Designing a nanobody against HypA

One valine in a strand of the target offers a binder two things at once: a backbone to pair with and a hydrophobic side chain to pack against. The target is the hydrogenase maturation factor HypA from a Planctomycetota bacterium, and the binder is a nanobody. Every structure and outcome here reflects a computer model's reading of the interface, and none is a laboratory measurement.

Target sequence: MHELAIAEAVIEQVQRELNRAGQRGRVHRVELSIGRLSGVNCDSLRFAFDLLAPGTIVEGAALHINQPAATCVCSACGKRTAIEELVVACPACASEEISIEGGRDLLLQSVDVEGPCESSPPRKS

Starting nanobody: QVQLQESGGGLVQPGGSLRLSCAASGSIESMDYVGWYRQPPGKQREWVATIVRSGVLLYADSVKGRFAISRDNAKNTVYLQMNDLKPEDTAVYYCNADIGGVQSWGQGTQVTVSS

Modelled complex:
């Protein structure tokens, strides 16, 4: 499943970024940006995340998903129109002289980590 | 070893805001991460926030939704925007960076939240 593979990659990235930064502790929140034109079903991704999270550093973590829209920029009429699906023409004037900006990315934005997080081991031995 | 210099600390009333800066002597784009720690009076140093090379932001739960870390690669500077400050945020704030496992620390900047 596409969303299952994405959820796995997100969890692996969270683990990798925390390890690289030397941070230990449970993850309380994961924030993703998933553009509306990305082709990702956010409900399916949330379900996949919940299936894979147990036994990982993100167990019990909240998944927060931002869904930025794309913008249709029309060179004929100059209007900038928010879109949630690909268009072939300007929604306002029907011109085909358009470009699509944004709305395609899938990015890990931030991770919130529980508890007192220390740069050194919490206790010797 | 990179030199780090914090600035922007001061005295602020509860609910106020401050923006801390951490200026680096070298390119922050080459750093594995840059972050902020704080040491409250009489307590151990605690982690606050980190920005990693990839741009992912990591936050301690204690500053959830109130603090924002960011960077300006052209200025070799990392920022900590602190909003809705509380007396519990009173501490010396330290900048920290890592290149290839070698850590560098700044001297710290005092933040005091008091009415």
């Amino acid at each position: 499943m596409h969303e299952l593979a994405i959820a796995e990659a997100v969890i692996e990235q969270v683990q990798r970024e925390l390890n690289r930064a030397g941070q230990r502790g449970r993850v309380h929140r994961v924030e993703l940006s998933i553009g509306r034109l990305s082709g990702v079903n956010c409900d399916s991704l949330r379900f996949a995340f919940d299936l894979l999270a147990p036994g990982t550093i993100v167990e019990g973590a909240a998944l927060h998903i931002n869904q930025p829209a794309a913008t249709c920029v029309c060179s004929a009429c100059g209007k900038r129109t928010a879109i949630e699906e690909l268009v072939v023409a300007c929604p306002a004037c029907a011109s085909e002289e358009i470009s699509i900006e944004g709305g395609r990315d899938l990015l890990l934005q931030s991770v919130d980590v529980e508890g007192p997080c220390e740069s050194s081991p919490p206790r010797k031995s | 070893q990179v030199q780090l210099q914090e600035s922007g600390g001061g005295l602020v009333q509860p609910g106020g805001s401050l923006r801390l800066s951490c200026a680096a002597s070298g390119s922050i784009e080459s750093m594995d991460y840059v972050g902020w720690y704080r040491q409250p009076p009489g307590k151990q140093r605690e982690w606050v926030a980190t920005i990693v090379r990839s741009g992912v932001l990591l936050y301690a739960d204690s500053v959830k939704g109130r603090f924002a870390i960011s960077r300006d690669n052209a200025k070799n500077t990392v920022y900590l925007q602190m909003n809705d400050l509380k007396p519990e945020d009173t501490a010396v704030y330290y900048c920290n960076a890592d290149i290839g496992g070698v850590q560098s620390w700044g001297q710290g900047t005092q933040v005091t939240v008091s009415s």

Numbering runs sequentially along each chain, with no antibody numbering scheme. The valine is target V111, in the strand spanning L108 to V113. Binder residues 57 to 61 pair with this strand, while binder Y33, S54, V56 and L58 reach a nearby target helix bearing E17, L18, R20 and A21. Substitutions always refer to the binder.

Trial 1. T50->I and Y59->R alter CDR2, where T50 grazes target A21 and Q23, and Y59 forms backbone hydrogen bonds with target V111 and V113. The variant is predicted to bind more weakly than the starting design. R59 keeps the backbone pairing, hydrogen-bonds to target S110 and forms a salt bridge with D112, but sits near the target's positive R29. I50 adds nothing, and binder Y33 loses its packing on target R20. Repulsion and lost packing may outweigh the new bonds.

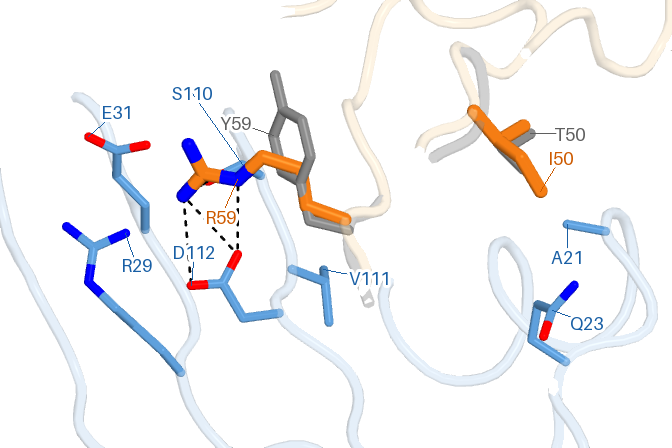
T50->I and Y59->R near target A21, R29 and D112, with old side chains gray, new ones orange and target residues blue. Each close-up shows one of several predicted models, with close polar atoms joined by dashes; the text counts only contacts that most of the models share.

Trial 2. D32->E in CDR1 and G55->A in CDR2 accompany I99->L and G100->N in CDR3. D32 brushes target R20, G55 brushes target Q109, and the other two make no steady contact. The predicted effect is strongly negative, and the model cannot place the binder confidently. The CDR2 turn may need glycine's flexibility, though no substitution is isolated.

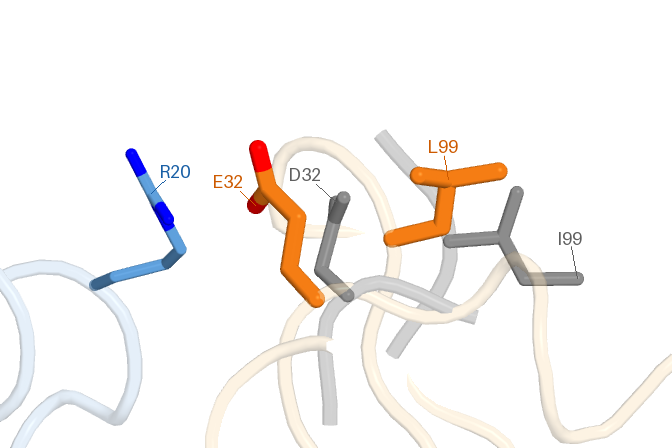
D32->E and I99->L with target R20, the variant overlaid on the earlier pose.

Trial 3. S54->Q, G55->N, L57->S and L58->M rewrite much of CDR2. S54 hydrogen-bonds to target E17 and G55 lightly touches Q109. L57 pairs with the target backbone at Q109 and V111 and packs on S110, while L58 packs on target L18 and V111. The variant ranks far lower, with no reliable binding pose. Disturbing the helix and strand contacts together probably removes too much support.

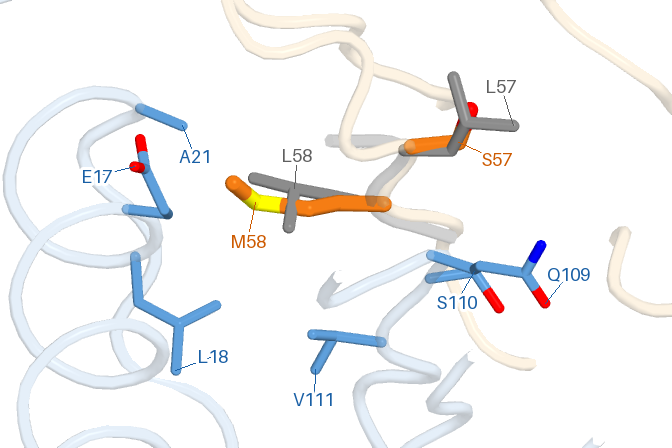
L57->S and L58->M beside target L18, Q109, S110 and V111.

Trial 4. Q103->E puts a negative charge on a CDR3 residue with no steady target contact. This is predicted to diminish binding. E103 packs on target P121, a gain that does not explain the decline.

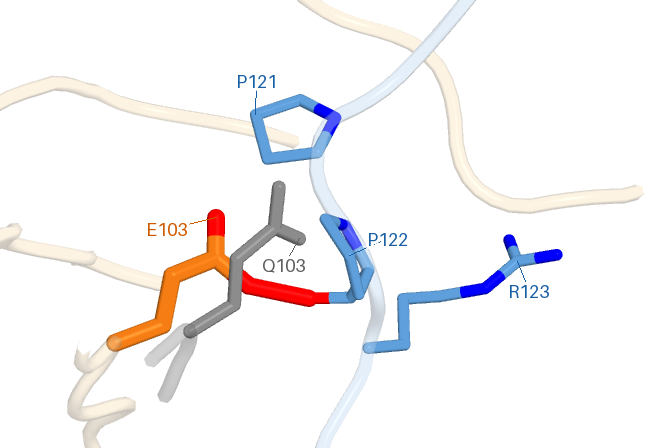
Q103->E near target P121, P122 and R123.

Trial 5. D32->Q and S54->D replace the binder's light touch on target R20 and its hydrogen bond to E17. Much weaker binding is predicted. The nanobody takes a different pose, with D54 hydrogen-bonded to target N41 and Q32 out of steady contact. An aspartate beside the negative E17 plausibly makes the original pose unfavorable.

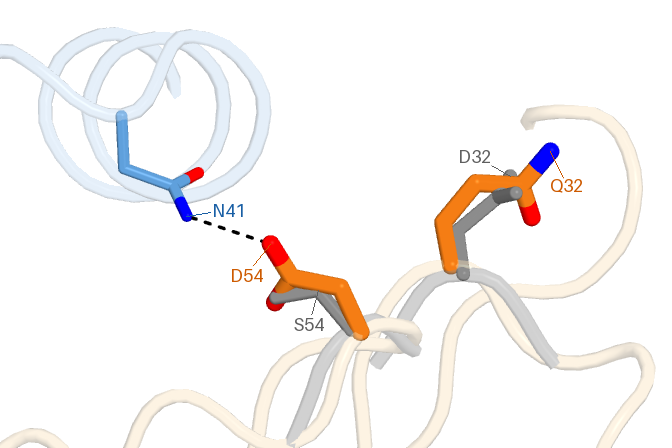
D32->Q and S54->D with target N41, the old binder overlaid on the new pose.

Trial 6. I28->V in CDR1 joins D98->K, I99->D and G100->N in CDR3, all at positions without steady target contact. The variant is predicted to bind more tightly and becomes the best design so far, so all four substitutions carry forward. The new residues also stay clear of the target. An effect on loop shape is possible, but the contacts offer no explanation.

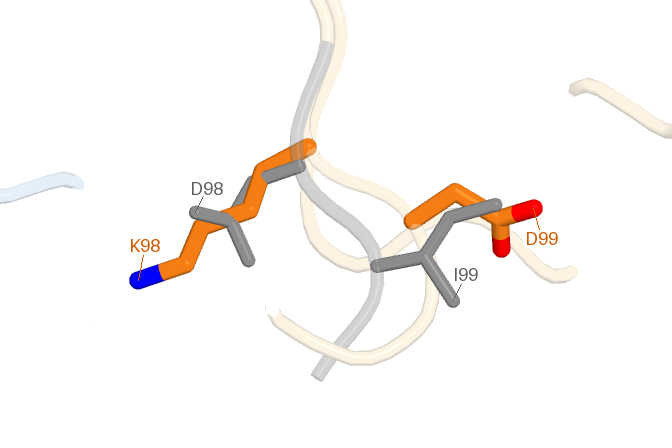
D98->K and I99->D, with no target residue close enough to draw.

Trial 7. T50->I returns with L57->Y. T50 grazes target A21, while L57 pairs with the strand and packs on target S110. Against the best design so far, the predicted effect is sharply negative, and no dependable pose emerges. Added bulk may crowd the interface at either position.

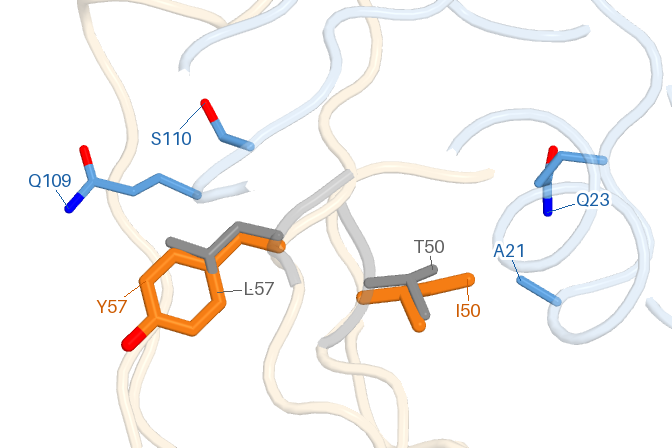
T50->I and L57->Y near target A21, Q23, Q109 and S110.

Trial 8. L57->F and L58->V replace the leucines that pack on target S110 and on target L18 and V111, respectively. The pair is predicted to diminish binding greatly. F57 keeps the backbone pairing and the packing, but V58 only skims target L18, A21, V111 and V113. Binder T50 and V52 gain packing on the helix, without rescuing the design. Valine is probably too short for the hydrophobic patch between helix and strand, although F57 may share the blame.

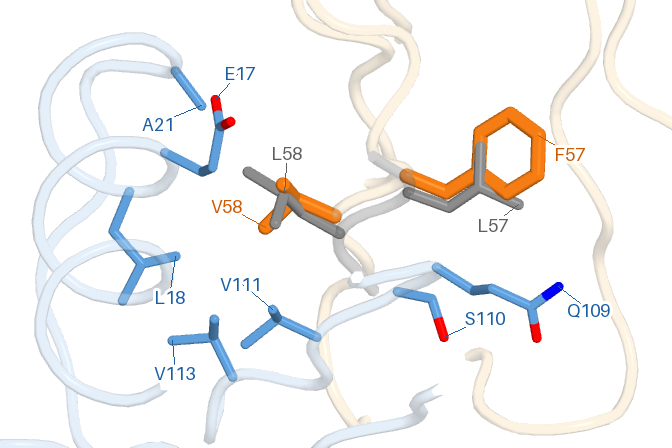
L57->F and L58->V against target L18, A21, S110 and V111.

Trial 9. V52->F enlarges a CDR2 side chain that only just reaches target E17 and A21. The variant ranks far lower, and its placement on the target is uncertain. A broad, rigid ring may not fit against the helix here.

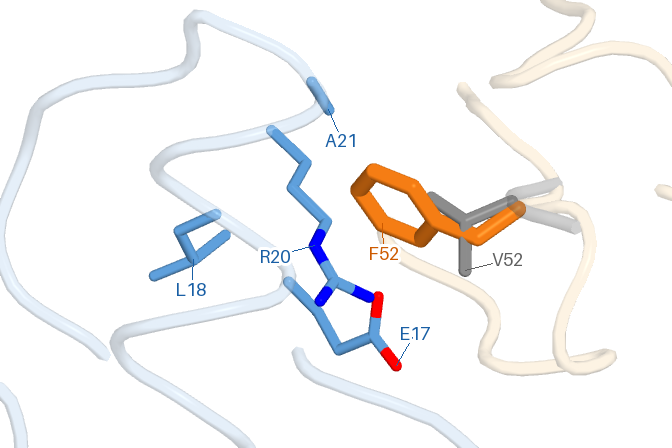
V52->F by target E17, R20 and A21, the variant overlaid on the earlier pose.

Trial 10. V52->K, V56->I, L57->D and Y59->E all fall in CDR2. V52 grazes the helix and V56 packs on target E17 and L108, while L57 and Y59 pair with the strand and both now pack on target S110. The variant is predicted to bind far more weakly, with no trustworthy pose. Three new charges probably suit these packing surfaces poorly, and E59 would lie near the target's negative D112.

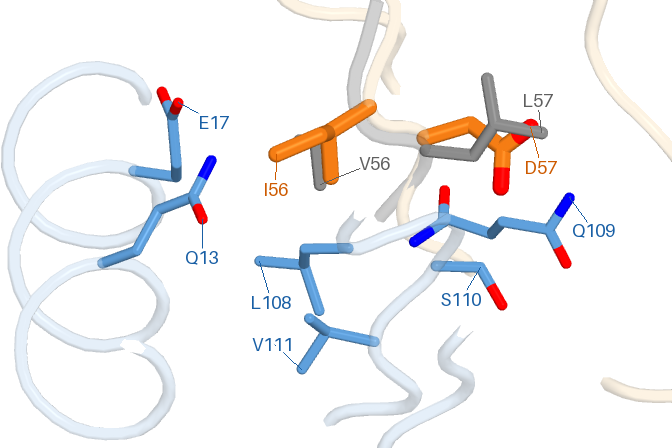
V56->I and L57->D near target E17, L108 and S110, the variant overlaid on the earlier pose.

Trial 11. Y59->S removes the ring that packs on target S110, at a position whose backbone pairs with V111 and V113. The predicted effect is large and negative. S59 keeps the pairing and adds a hydrogen bond to target D112, but loses the packing. As with arginine in trial 1, a new polar bond seems a poor exchange for the ring.

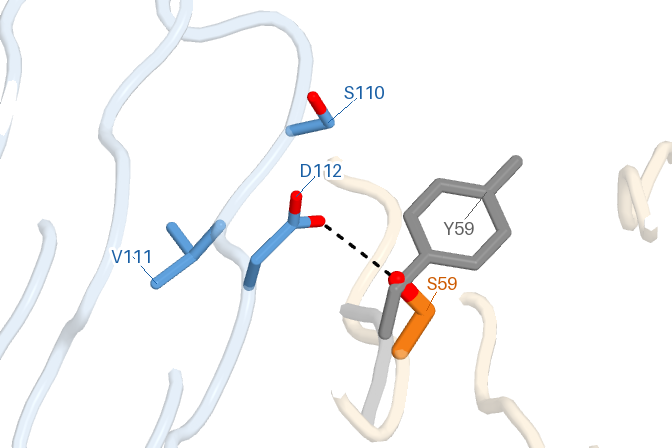
Y59->S beside target S110, V111 and D112.

Trial 12. S30->Y in CDR1 comes with Q103->E in CDR3. S30 has no steady target contact, and Q103 now brushes target R123. Together they are predicted to boost binding, and both enter the best design so far. Neither new residue holds a steady contact, so the cause is unclear. Q103->E alone ranked lower in trial 4, but the background has since changed, so Y30 cannot simply take the credit.

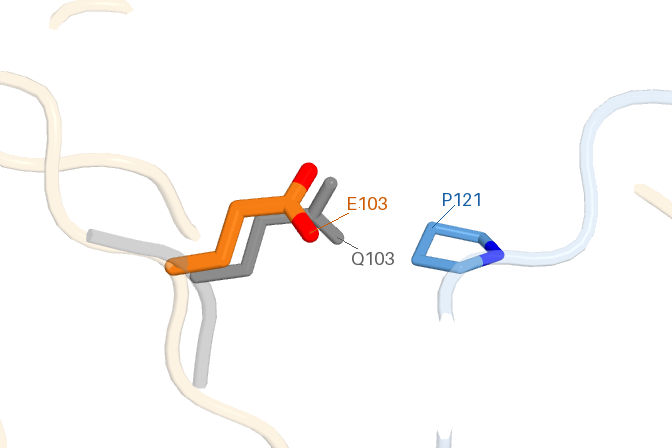
Q103->E near target P121.

Trial 13. V52->M lengthens the side chain that grazes target E17 and A21. Tighter binding is predicted, and M52 joins the best design so far. It packs on target E17, R20 and A21, presumably using the carbon portions of the two charged side chains. Slender, flexible methionine seems to fill a space that valine leaves open and phenylalanine cannot fit.

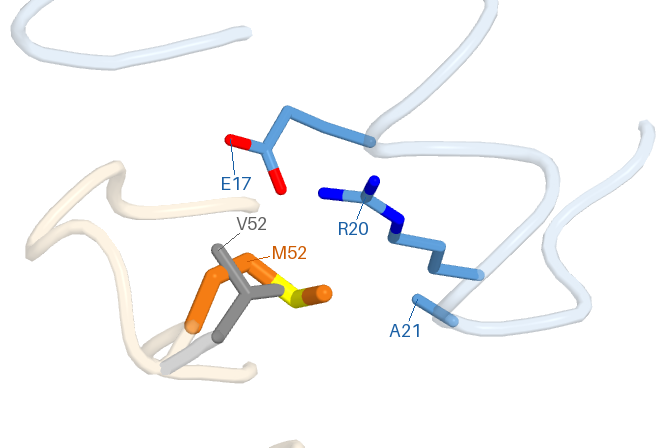
V52->M against target E17, R20 and A21.

Trial 14. S54->D and L57->V replace the hydrogen-bond partner of target E17 and the leucine paired with target Q109 and V111. The variant ranks much lower than the best design so far. The pose changes, V57 loses steady contact, and D54 again bonds to target N41. The echo of trial 5 strengthens the inference that E17 repels an acid here.

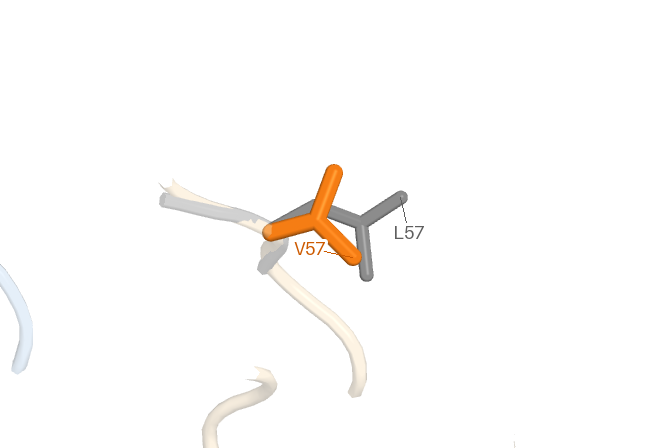
L57->V with the old binder overlaid on the new pose and no target residue close enough to draw.

Trial 15. Y33->P in CDR1 and S54->G in CDR2 replace residues that pack on target R20 and A21 and hydrogen-bond to E17, respectively. The predicted effect is negative. Neither replacement keeps steady contact. Binder Y37 also loses its hydrogen bond to target Q23, and Y59 its packing on S110. A new salt bridge from binder D32 to target R20 apparently cannot offset these losses.

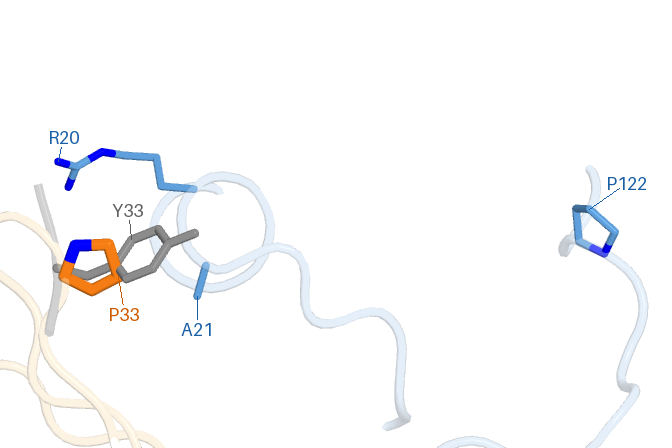
Y33->P near target R20, A21 and P122.

Trial 16. Y33->I, S54->K, L58->N and Y59->M span the site. Y33 and S54 hold the helix, L58 packs on target L18 and V111, and Y59 lies along the strand. The set is predicted to diminish binding severely, leaving the pose unresolved. Polar asparagine on the hydrophobic patch is one plausible cause among several.

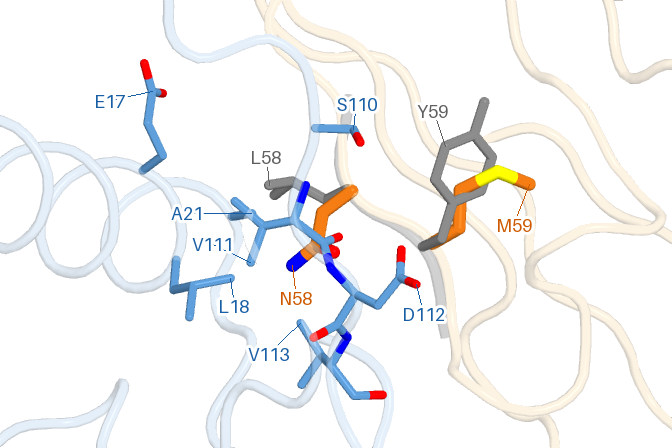
L58->N and Y59->M near target L18, S110 and V111, the variant overlaid on the earlier pose.

Trial 17. D99->A removes a CDR3 charge that has no steady target contact. Predicted binding is essentially unchanged, and D99 stays. A99 likewise makes no steady contact, while binder W105 gains packing on target P121 and Y37 loses its bond to Q23. The aspartate appears dispensable in this background.

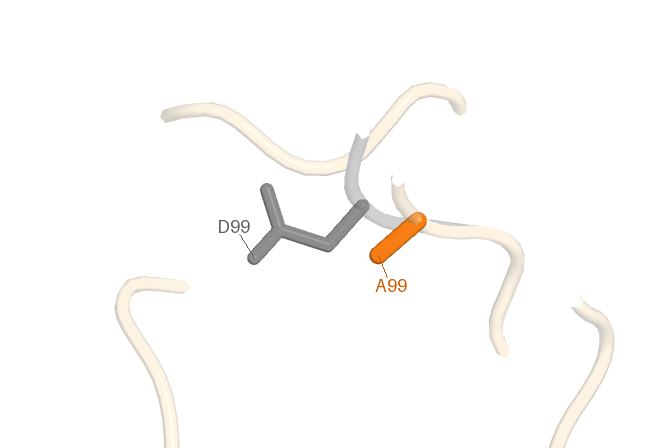
D99->A, with no target residue close enough to draw.

Trial 18. Y33->E and L58->D put acids in place of residues that pack on target R20 and A21 and on target L18 and V111. The variant is predicted to bind much more weakly. In an altered pose, E33 forms a salt bridge with target R16. D58 hydrogen-bonds to target Q13 and packs on Q13, E17 and L108, close to E17's like charge. The cost of burying a charge probably disfavors the original pose.

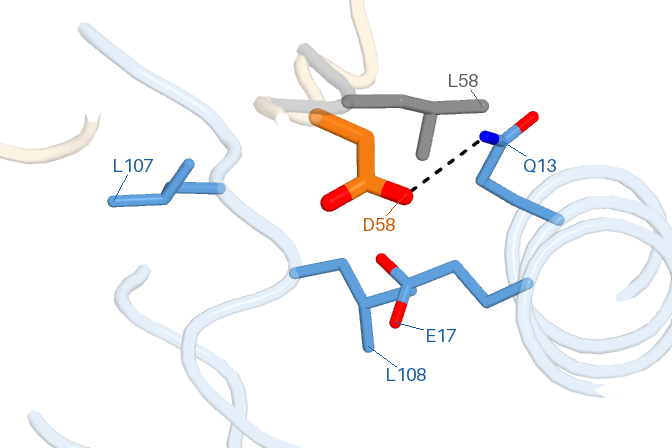
L58->D near target Q13, E17 and L108, the old binder overlaid on the new pose.

Trial 19. Y33->M, M52->K, L57->H and E103->I touch all three CDRs. Y33 and M52 pack on the helix, L57 pairs with the strand, and E103 brushes target P122. The variant ranks far lower, and the model finds no convincing placement. Lysine near the target's positive R20 may contribute, though the substitutions cannot be separated.

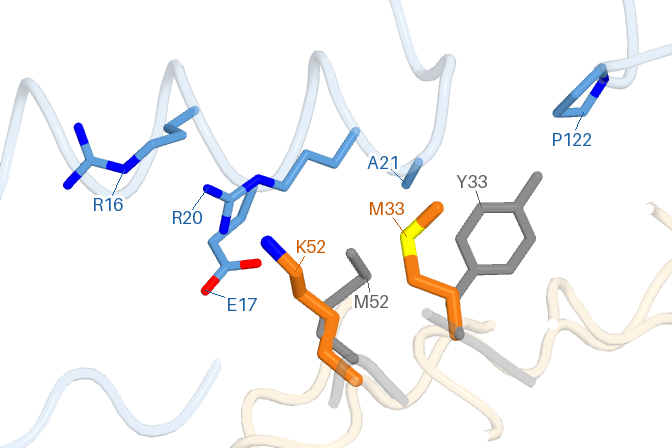
Y33->M and M52->K near target E17, R20 and A21, the variant overlaid on the earlier pose.

The best design overall comes from trial 13 and carries I28->V, S30->Y, V52->M, D98->K, I99->D, G100->N and Q103->E. It is predicted to bind much more tightly than the starting nanobody, with a confidently modelled interface.

Final nanobody: QVQLQESGGGLVQPGGSLRLSCAASGSVEYMDYVGWYRQPPGKQREWVATIMRSGVLLYADSVKGRFAISRDNAKNTVYLQMNDLKPEDTAVYYCNAKDNGVESWGQGTQVTVSS

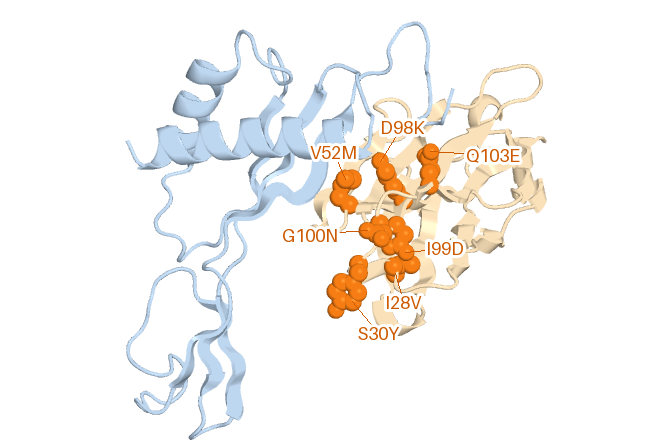
The final complex, with the target pale blue, the binder pale orange and side chains that differ from the start as orange spheres.

The predictions favor a binder that pairs with the target strand and covers the neighboring helix. Binder L57, Y59 and D61 supply backbone hydrogen bonds to target Q109, V111 and V113. The preferred side chains are leucine at 57 and tyrosine at 59 over target S110, and a full-length leucine at 58 against target L18 and V111. On the helix, the favored set is a flexible, uncharged methionine at 52, tyrosine at 33 over target R20 and A21, and a small, neutral hydrogen-bond donor at 54 for target E17. Binder V56, Y37 and W47 complete the interface, though several of these preferences rest on combined substitutions or on contacts alone.

The predictions argue against an acid at 54, a short or polar residue at 58, phenylalanine at 52, and trading the ring at 59 for polar bonds. Positions in CDR1 and CDR3 away from the target leave room for variation, with effects that contacts alone do not foretell.